The starting design is an antibody Fv that sits across two acidic helices and their connecting loop on a DUF6959 family protein from an unclassified member of the Stenotrophomonas maltophilia group. No experiments stand behind this account: structures and binding effects alike are computed predictions.

The target, possibly a single domain of the protein: MKTMMFISVYGEPGNNATVHFPGRRNPAVAMQSDTLQGLMADLTHARSALAEGDTAEAIDELDGVLERLKELYTGMITDVRREGDPDGTDWPAA

The starting design: VH: QVQLVQSGAEVKKPGASVKVSCKASGYTFLGYYIHWVRQAPGQRPEWMGWIKPSNGRTKYSQKFQDRVNLTRDTSASTVFMELINLRFEDTAIYYCIRSGLEMPWGQGTLVTVSS VL: EIVLTQSPLSLPVTLGQPASISCRSSQDLRNFLGTNILNWFQQRPGQSPRRLIYKASELLSGVPDRFSGSGSGTDFTLRISRVEAEDIGVYYCMQSLQYPKTFGQGTRLEIK

Co-folded model of the target and the binder:
């Protein structure tokens, strides 16, 4: 069943967007399905590299995924703060 | 069958540049890194760097980072290694290598630097 | 960077006899799981290298069982139990624990 609703969108949406669903305290990051698929592929590759005796490559993949997630998280916090944070949330560092 | 087919041998003068291609087939091109290694006569193989074809990220050996550039053409399943400001000691066979369990190597490309 | 030192650099051998090649690392090659991240490659004359062994002792598919790898930490050995003519070539150890990935000098296996 598909439902329609209005949600708050922070800033300009692109391949990802900071959003806020009605009734939820915390904001969210919406991302395109190919972005999510890419992250899963990178993690799968990291796991394979460990099994295949290439720790250097596995660490590279993990660092890349972590960097991307930190960018999404930091971008979300920045967007929410720019538009005002009525609850005064103190988000943990990335 | 996984294959890495490299471009042909090159003869260059000092100060010139060379661009070696590596065409991949028989596997999912975007799913693996491509490494570059060279072997000069009488010397151990030397890792130069890698490229991740899915997004173009690279990592270079400190020795080569000012002179090497790795690029890819995803539509052609091809990686390129460019080495600039060639010196006599750059005379070597250059190999592309796919990551993964088998770590298949290309056939090698001899680059000779002579005046 | 991690330095790998092979010995001997030249190894003449009689067909049917055993051969052993040593690789010593300047640093412990065990990763955070205790796995030894050391490879052995074979380069036959006129051919590209091929991976024989990974994780110090695991044989790649299609590698004859006369090849074996052993060792841990900093000292590793490649052994051929009975050398055949097709085994002629140069053998390299290589570590993939950290960048830059580094190779030993190579050991040239020759028939006496």
């Amino acid at each position: 069943m598909k439902t329609m609703m209005f949600i708050s969108v922070y800033g300009e949406p692109g391949n990802n967007a900071t959003v806020h669903f009605p009734g939820r305290r915390n904001p969210a990051v919406a991302m395109q399905s190919d972005t999510l698929q890419g992250l899963m592929a990178d993690l799968t590759h990291a796991r394979s590299a460990l099994a295949e005796g290439d720790t250097a490559e596995a660490i590279d993949e993990l660092d890349g995924v972590l960097e991307r997630l930190k960018e999404l998280y930091t971008g979300m916090i920045t967007d929410v703060r720019r538009e005002g944070d009525p609850d005064g949330t103190d988000w943990p560092a990335a | 069958q996984v294959q890495l087919v490299q471009s042909g041998a090159e003869v260059k003068k000092p100060g010139a540049s060379v661009k070696v291609s590596c065409k991949a087939s028989g596997y999912t091109f975007l799913g693996y890194y491509i490494h570059w290694v060279r072997q000069a006569p009488g010397q151990r193989p030397e890792w130069m760097g890698w490229i991740k074809p899915s997004n173009g990220r690279t990592k270079y050996s400190q020795k080569f980072q000012d002179r090497v550039n790795l690029t890819r053409d995803t539509s052609a399943s091809t990686v390129f290694m460019e080495l600039i400001n060639l010196r006599f000691e750059d005379t070597a066979i250059y190999y592309c290598i796919r990551s993964g369990l088998e770590m298949p190597w290309g056939q090698g490309t001899l680059v000779t630097v002579s005046s | 960077e991690i330095v790998l030192t092979q010995s001997p650099l030249s190894l003449p051998v009689t067909l049917g006899q055993p051969a052993s090649i040593s690789c010593r690392s300047s640093q412990d090659l065990r990763n955070f799981l205790g796995t030894n991240i050391l490879n052995w490659f074979q380069q036959r004359p006129g051919q590209s290298p091929r991976r024989l062994i990974y994780k110090a002792s695991e044989l790649l598919s299609g590698v004859p069982d006369r090849f074996s790898g052993s060792g841990s930490g900093t000292d590793f050995t490649l052994r051929i139990s009975r050398v055949e003519a097709e085994d002629i070539g140069v053998y390299y150890c290589m570590q993939s624990l950290q960048y830059p990935k580094t190779f030993g000098q190579g050991t040239r296996l020759e028939i006496k």

Numbering runs sequentially along each chain, and residues not marked heavy or light belong to the target. The heavy chain mostly covers the helices: heavy Y33 lies against H45, E57 and E61, heavy W50 meets D60, and heavy K52 forms salt bridges with D42 and E61. The light chain cradles the turn from L50 to A56, with CDR-L3 pairing backbone to backbone with T55 and A56.

The first variant combines heavy H35N, light L97P and light Y99H. Heavy H35 hydrogen-bonds to E57, light L97 rests on T55, and light Y99 contacts A56 and hydrogen-bonds to D60. The combination is predicted to be strongly deleterious, and no reliable pose emerges. Proline may distort the CDR-L3 backbone, though shortening the other two side chains could matter as much.

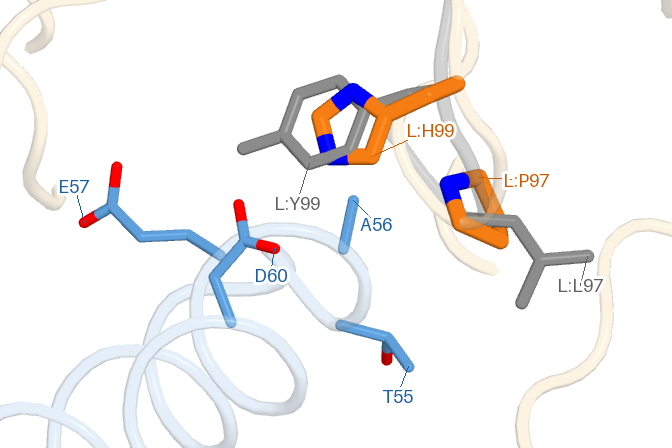
Light Y99H and L97P are overlaid on the parent pose near T55, A56, E57 and D60, with old side chains gray, new ones orange and target residues blue. These views use one predicted model apiece and draw its polar contacts as dashes; some don't hold up in repeat predictions, and the text doesn't count them.

Heavy K52L comes next, with light S96N and L97M. Heavy K52 pairs with D42 and E61, light S96 hydrogen-bonds to the G53 backbone and touches D54, and light L97 contacts T55. This is a much poorer predicted binder, whose placement is uncertain. Leucine cannot form salt bridges, and asparagine may crowd the turn.

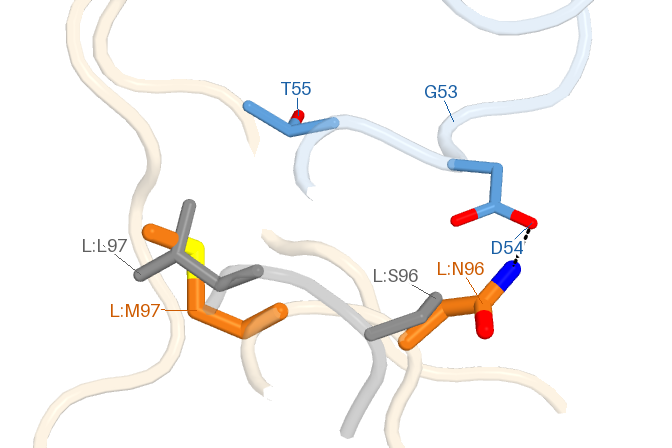
Light S96N and L97M are shown beside G53, D54 and T55.

Heavy Y33R replaces the ring lying on H45, E57 and E61, while heavy N55D alters a residue with no lasting target contact. Together they are predicted to boost binding, and the variant becomes the parent sequence. Heavy R33 lies along E57 and forms salt bridges with D60 and E61. Heavy R57 also reaches D60, although light S96 loses its bond to G53. Heavy D55 stays clear of the target, so a positive charge among the carboxylates is the likelier explanation, but the swaps are not tested separately.

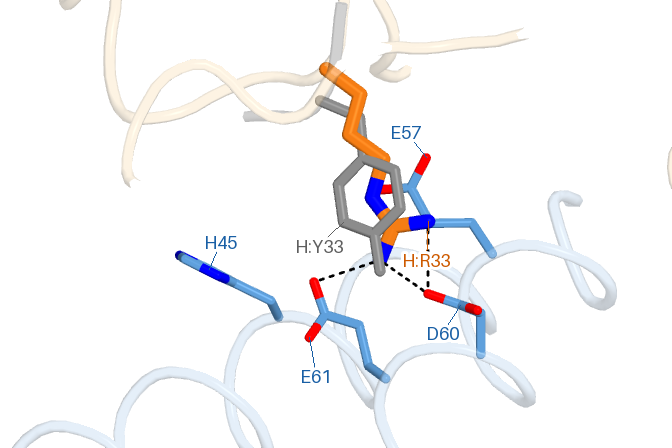
Heavy Y33R is shown with H45, E57, D60 and E61.

In the following variant, heavy R33N replaces that arginine and heavy L101D changes the leucine resting on E52. Predicted binding is far weaker. Heavy N33 only grazes the helices, and heavy D101 puts a negative charge beside E52. Heavy R57 shifts from D60 to D42 and E61, but this apparently cannot offset the lost salt bridges and added repulsion.

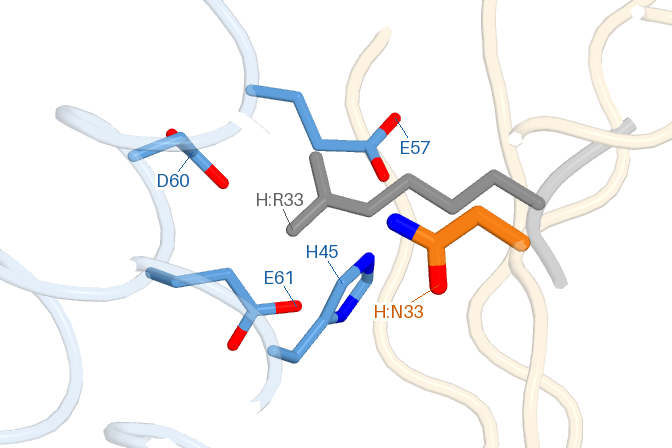
Heavy R33N is shown among H45, E57, D60 and E61.

Heavy R33W again replaces the partner of D60 and E61, now with heavy G31K and E102A at positions that make no consistent contact. The set is predicted to diminish binding. Heavy W33 spreads over H45, E57, D60 and E61, heavy K31 just brushes H45, and heavy K59 takes over from heavy R57 at D60. Broad packing seems an incomplete substitute for charge pairing here.

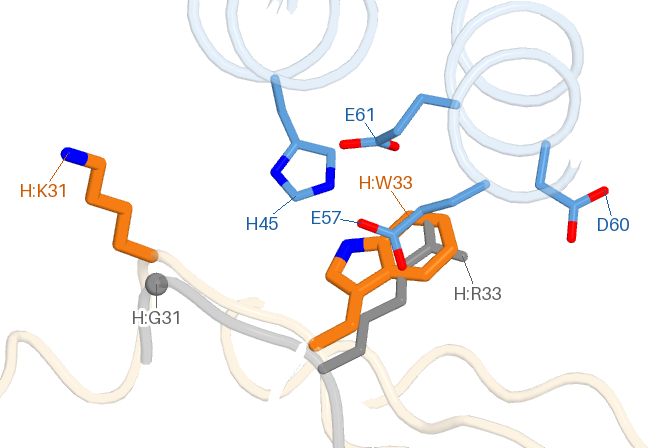
Heavy R33W and G31K appear with H45, E57, D60 and E61.

Light Y54H and Y99I exchange two tyrosines, the first a framework residue against E52 and the second lying on A56. The variant is predicted to bind much more weakly and cannot be placed with confidence. A branched isoleucine may fit poorly where a flat ring lay, though the two effects cannot be separated.

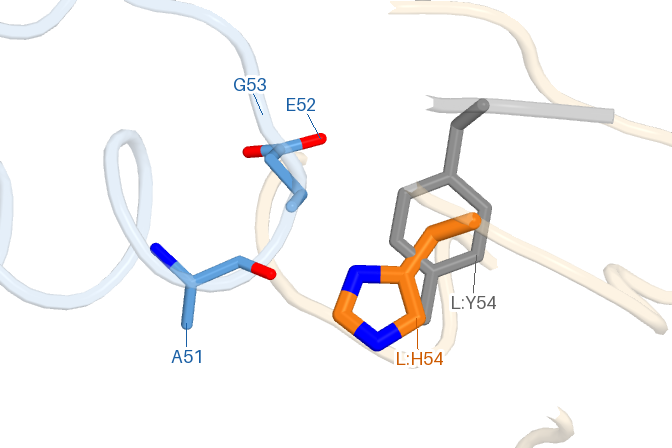
Light Y54H is shown near A51, E52 and G53.

Light Y54R changes the same neighbor of E52, alongside light S96H, where serine sits against D54 and pairs its backbone with T55 and A56. These swaps are predicted to be highly deleterious. Without a dependable pose the cause is conjectural, but histidine may be too bulky so close to the target backbone.

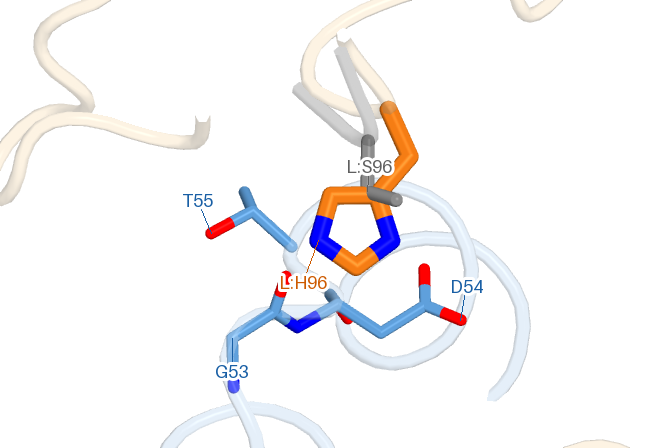
Light S96H is superimposed on the parent pose beside G53, D54 and T55.

The next variant carries heavy G31D, heavy W50H and light K101Y. Heavy G31 has no regular contact, heavy W50 packs against D60, and light K101 forms a salt bridge with D54. It is a better predicted binder, and all three swaps pass into the parent sequence. Heavy H50 hydrogen-bonds to D60, light Y101 both packs against D54 and hydrogen-bonds to it, and heavy D31 only skims H45. Around them, heavy R33 adds a salt bridge to E57, heavy K59 replaces heavy R57 at D60, and light R51 bonds to the G53 backbone. The gain plausibly comes from this rearranged polar network, with no one swap shown to be responsible.

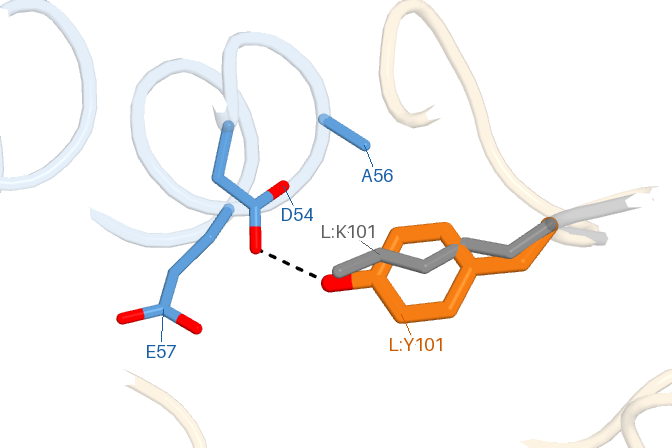
Light K101Y is shown with D54, A56 and E57.

Heavy K59P is then combined with light Y54S and Y99K, replacing a salt-bridge partner of D60, the ring on E52 and the ring on A56 and D60. Predicted binding falls sharply, and no convincing pose is found. Proline gives up the charge and may strain the backbone, while lysine may lack the flat surface needed over A56.

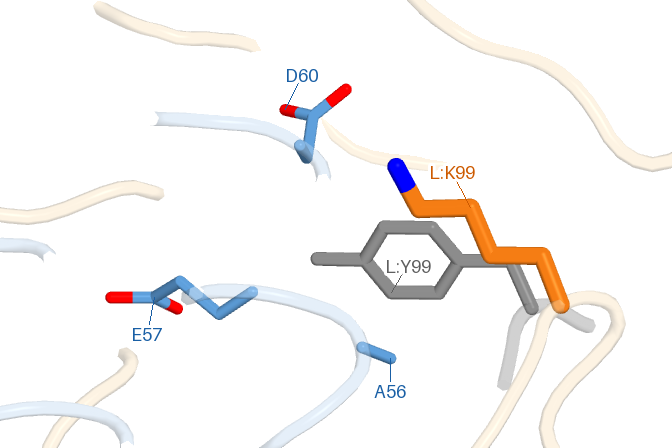
Light Y99K is laid onto the parent pose near A56, E57 and D60.

Heavy R33Y and H50W restore the starting residues, joined by heavy E102A. The arginine pairs with E57, D60 and E61, the histidine bonds to D60, and the glutamate has no stable contact. This variant is a far poorer predicted binder. Heavy W50 still hydrogen-bonds to D60 and heavy Y33 bonds to E61, but the arginine's salt bridges are gone and light Y101 no longer packs against D54. Neutral hydrogen bonds appear insufficient at the center of this acidic cluster.

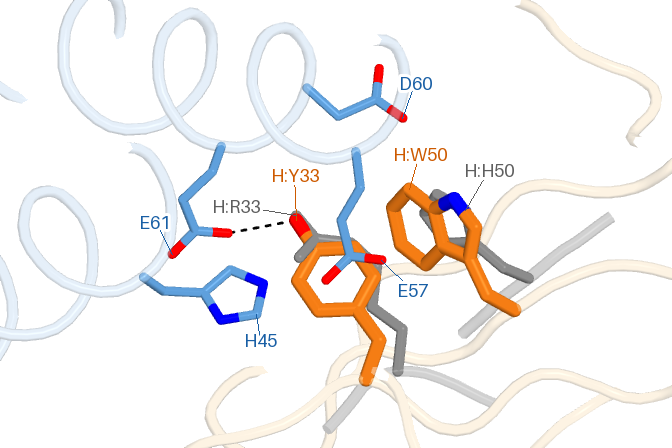
Heavy R33Y and H50W are shown with H45, E57, D60 and E61.

Heavy R33G strips away the side chain serving that cluster, and heavy R57E reverses the charge of a residue now just grazing G64 and E67. The pair is predicted to diminish binding greatly. Heavy G33 hardly reaches E57, and heavy E57 lands near D60, so lost attraction is probably compounded by repulsion.

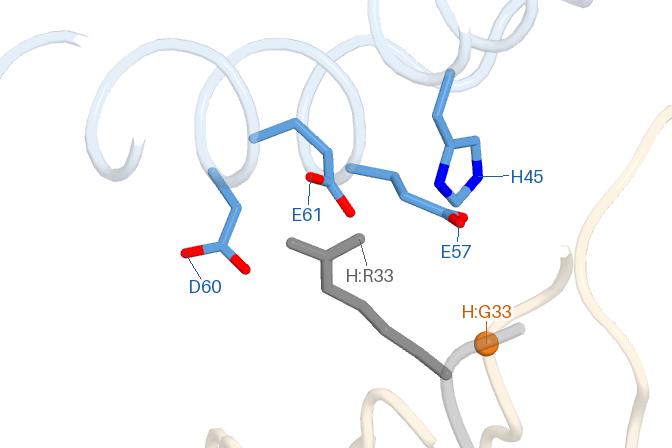
Heavy R33G is shown facing H45, E57, D60 and E61.

Heavy K52L returns, this time with heavy G100N and light Y99S. The old residues respectively pair with D42 and E61, brush E52, and cover A56 and D60. The variant is predicted to bind far more weakly and has no trustworthy pose. Losing either the lysine's charge or the tyrosine's ring could account for that.

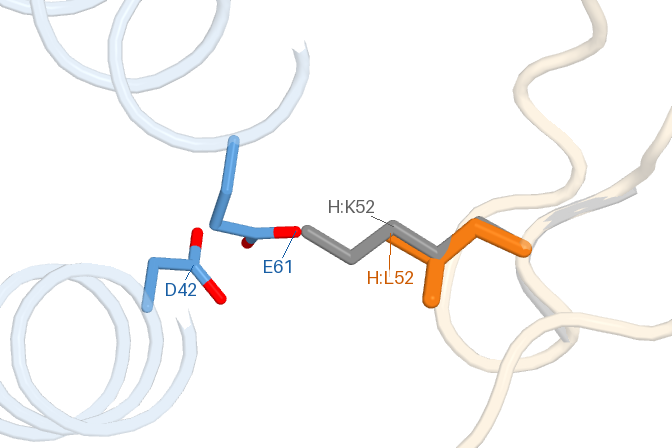
Heavy K52L is overlaid on the parent pose beside D42 and E61.

Around the turn, heavy G100V and L101F are paired with light S96G. Heavy G100 is in slight contact with E52, heavy L101 packs against it and bonds to it through the backbone, and light S96 engages G53 through A56. The result is predicted to be markedly deleterious. Heavy V100 gains packing on A49 and E52, but heavy F101 loses the backbone bond, and light G96 keeps only its backbone pairing with T55 and A56. Light R51 also releases G53, suggesting that the extra bulk or the missing hydroxyl unsettles the turn.

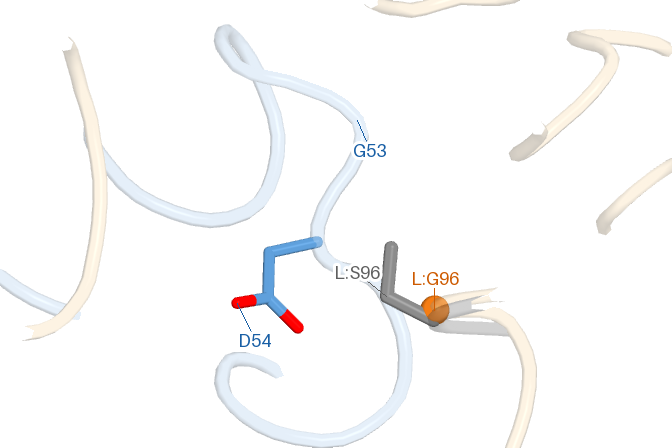
Light S96G is shown next to G53 and D54.

Another variant brings together heavy R57A, light I37N and light Y54V, at residues that graze G64 and E67, rest on G53, and lie against E52, respectively. It is predicted to be neutral, so the parent sequence stands. Light N37 adds hydrogen bonds to T55 and the backbone of D54 and T55, while heavy A57 loses contact, light V54 scarcely reaches E52, and light R51 loses its backbone bonds. Gains and losses may cancel. The ring at light 54 is evidently dispensable in this setting, which cautions against blaming its replacement for the earlier losses.

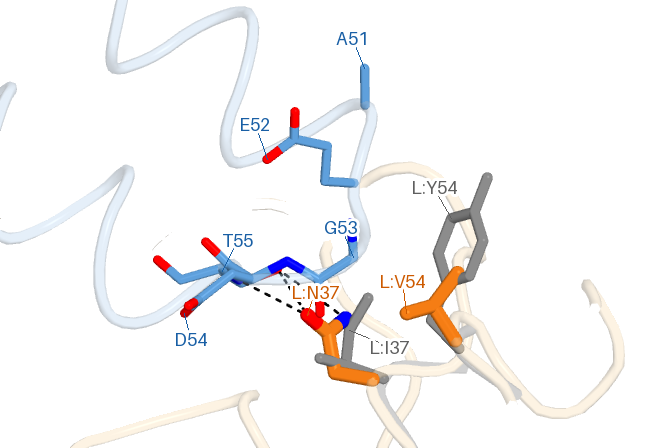
Light I37N and Y54V appear along the stretch from A51 to T55.

Heavy D31N, light I37S and light N39S change a marginal contact with H45, a packing contact with G53 and a faint one with G53. Predicted binding is about unchanged. Light S37 hydrogen-bonds to T55, heavy N31 remains peripheral and light S39 is out of contact, while light R51 again lets go of the backbone. A small polar residue seems a workable alternative at light 37.

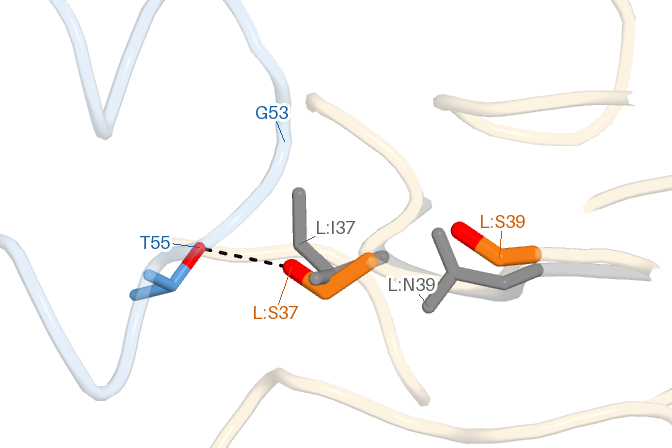
Light I37S and N39S are shown with G53 and T55.

Heavy R33L with heavy S99K moves a positive charge from the partner of E57, D60 and E61 to a position that only just touches E57. This makes a much poorer predicted binder. Heavy K99 does form salt bridges with D54 and E57, but heavy L33 merely packs against E57. Where the charge sits seems to matter, since the lysine does not reach D60 or E61.

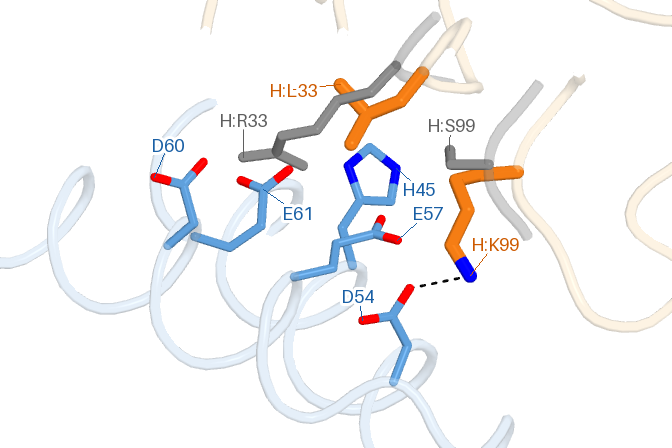
Heavy R33L and S99K are shown with H45, D54, E57, D60 and E61.

Light K55R, L97Y and Y99F alter, in turn, a residue bonded to the A51 backbone, one that rests on T55 and pairs backbones with A56, and the ring over A56 and D60. Their joint effect is predicted to be neutral, and none is retained. Light R55 and Y97 preserve the backbone bonds, and light F99 covers A56, E57 and D60, although heavy R33 loses its salt bridge to E57. The ring at light 99 probably matters more than its hydroxyl.

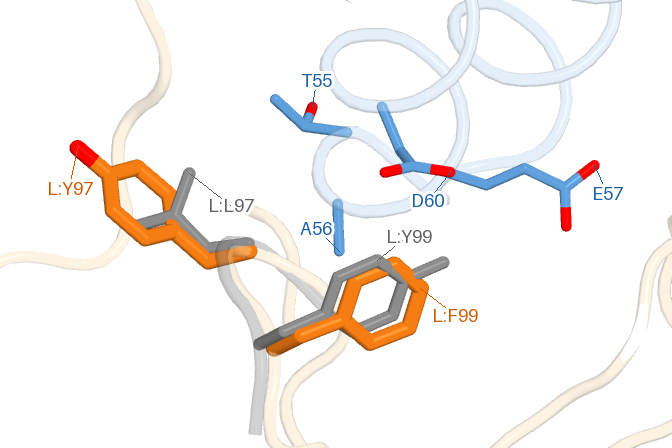
Light Y99F and L97Y are shown near T55, A56, E57 and D60.

Heavy L101I and light Y101V change the residues that pack against and hydrogen-bond to E52 and D54, respectively. The variant is predicted to bind more weakly. Heavy I101 keeps the leucine's contacts, whereas light V101 falls away from the target. Light R51 and S96 form new bonds to D54, but heavy R33 loses its salt bridge to E57. The missing tyrosine is the likelier cause, though it is not isolated.

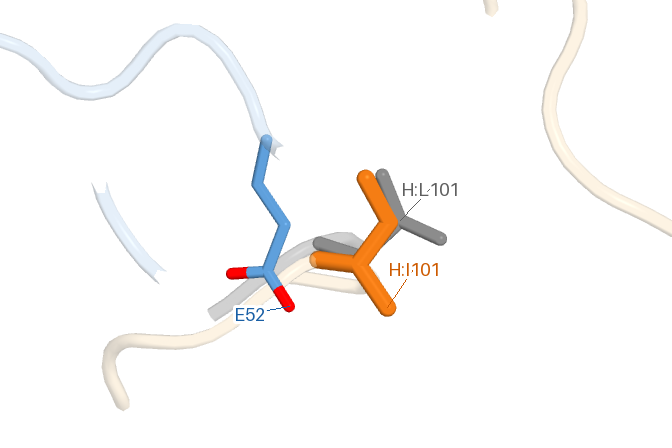
Heavy L101I is shown against E52.

The best design overall is thus the parent sequence carrying heavy G31D, Y33R, W50H and N55D with light K101Y. It is predicted to bind far more tightly than the start, with moderate confidence in the modelled interface.

Its sequence: VH: QVQLVQSGAEVKKPGASVKVSCKASGYTFLDYRIHWVRQAPGQRPEWMGHIKPSDGRTKYSQKFQDRVNLTRDTSASTVFMELINLRFEDTAIYYCIRSGLEMPWGQGTLVTVSS VL: EIVLTQSPLSLPVTLGQPASISCRSSQDLRNFLGTNILNWFQQRPGQSPRRLIYKASELLSGVPDRFSGSGSGTDFTLRISRVEAEDIGVYYCMQSLQYPYTFGQGTRLEIK

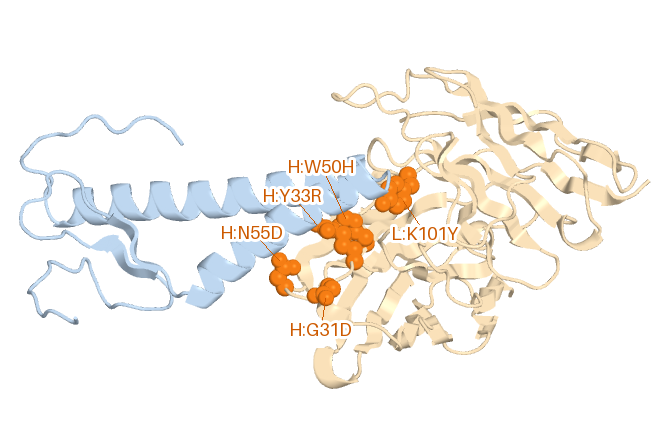
The final complex is shown with the target pale blue, the binder pale orange and the side chains that differ from the start as orange spheres.

The predictions favor well-placed positive charge against the acidic helices: arginine at heavy 33 for E57, D60 and E61, lysine at heavy 52 for D42 and E61, and lysine at heavy 59 with a hydrogen-bonding histidine at heavy 50 for D60. At the turn they favor a close fit, with serine at light 96, undisturbed CDR-L3 backbone pairing, an aromatic ring at light 99, tyrosine at light 101 for D54, and an aliphatic side chain at heavy 101 against E52. Heavy 31 and light 37, 54 and 55 allow some latitude. Since every swap comes in company, these preferences are inferred from combinations. They argue against uncharged residues at heavy 33 or 52, acidic ones facing E52 or D60, bulk or glycine at light 96, and proline at light 97 or heavy 59.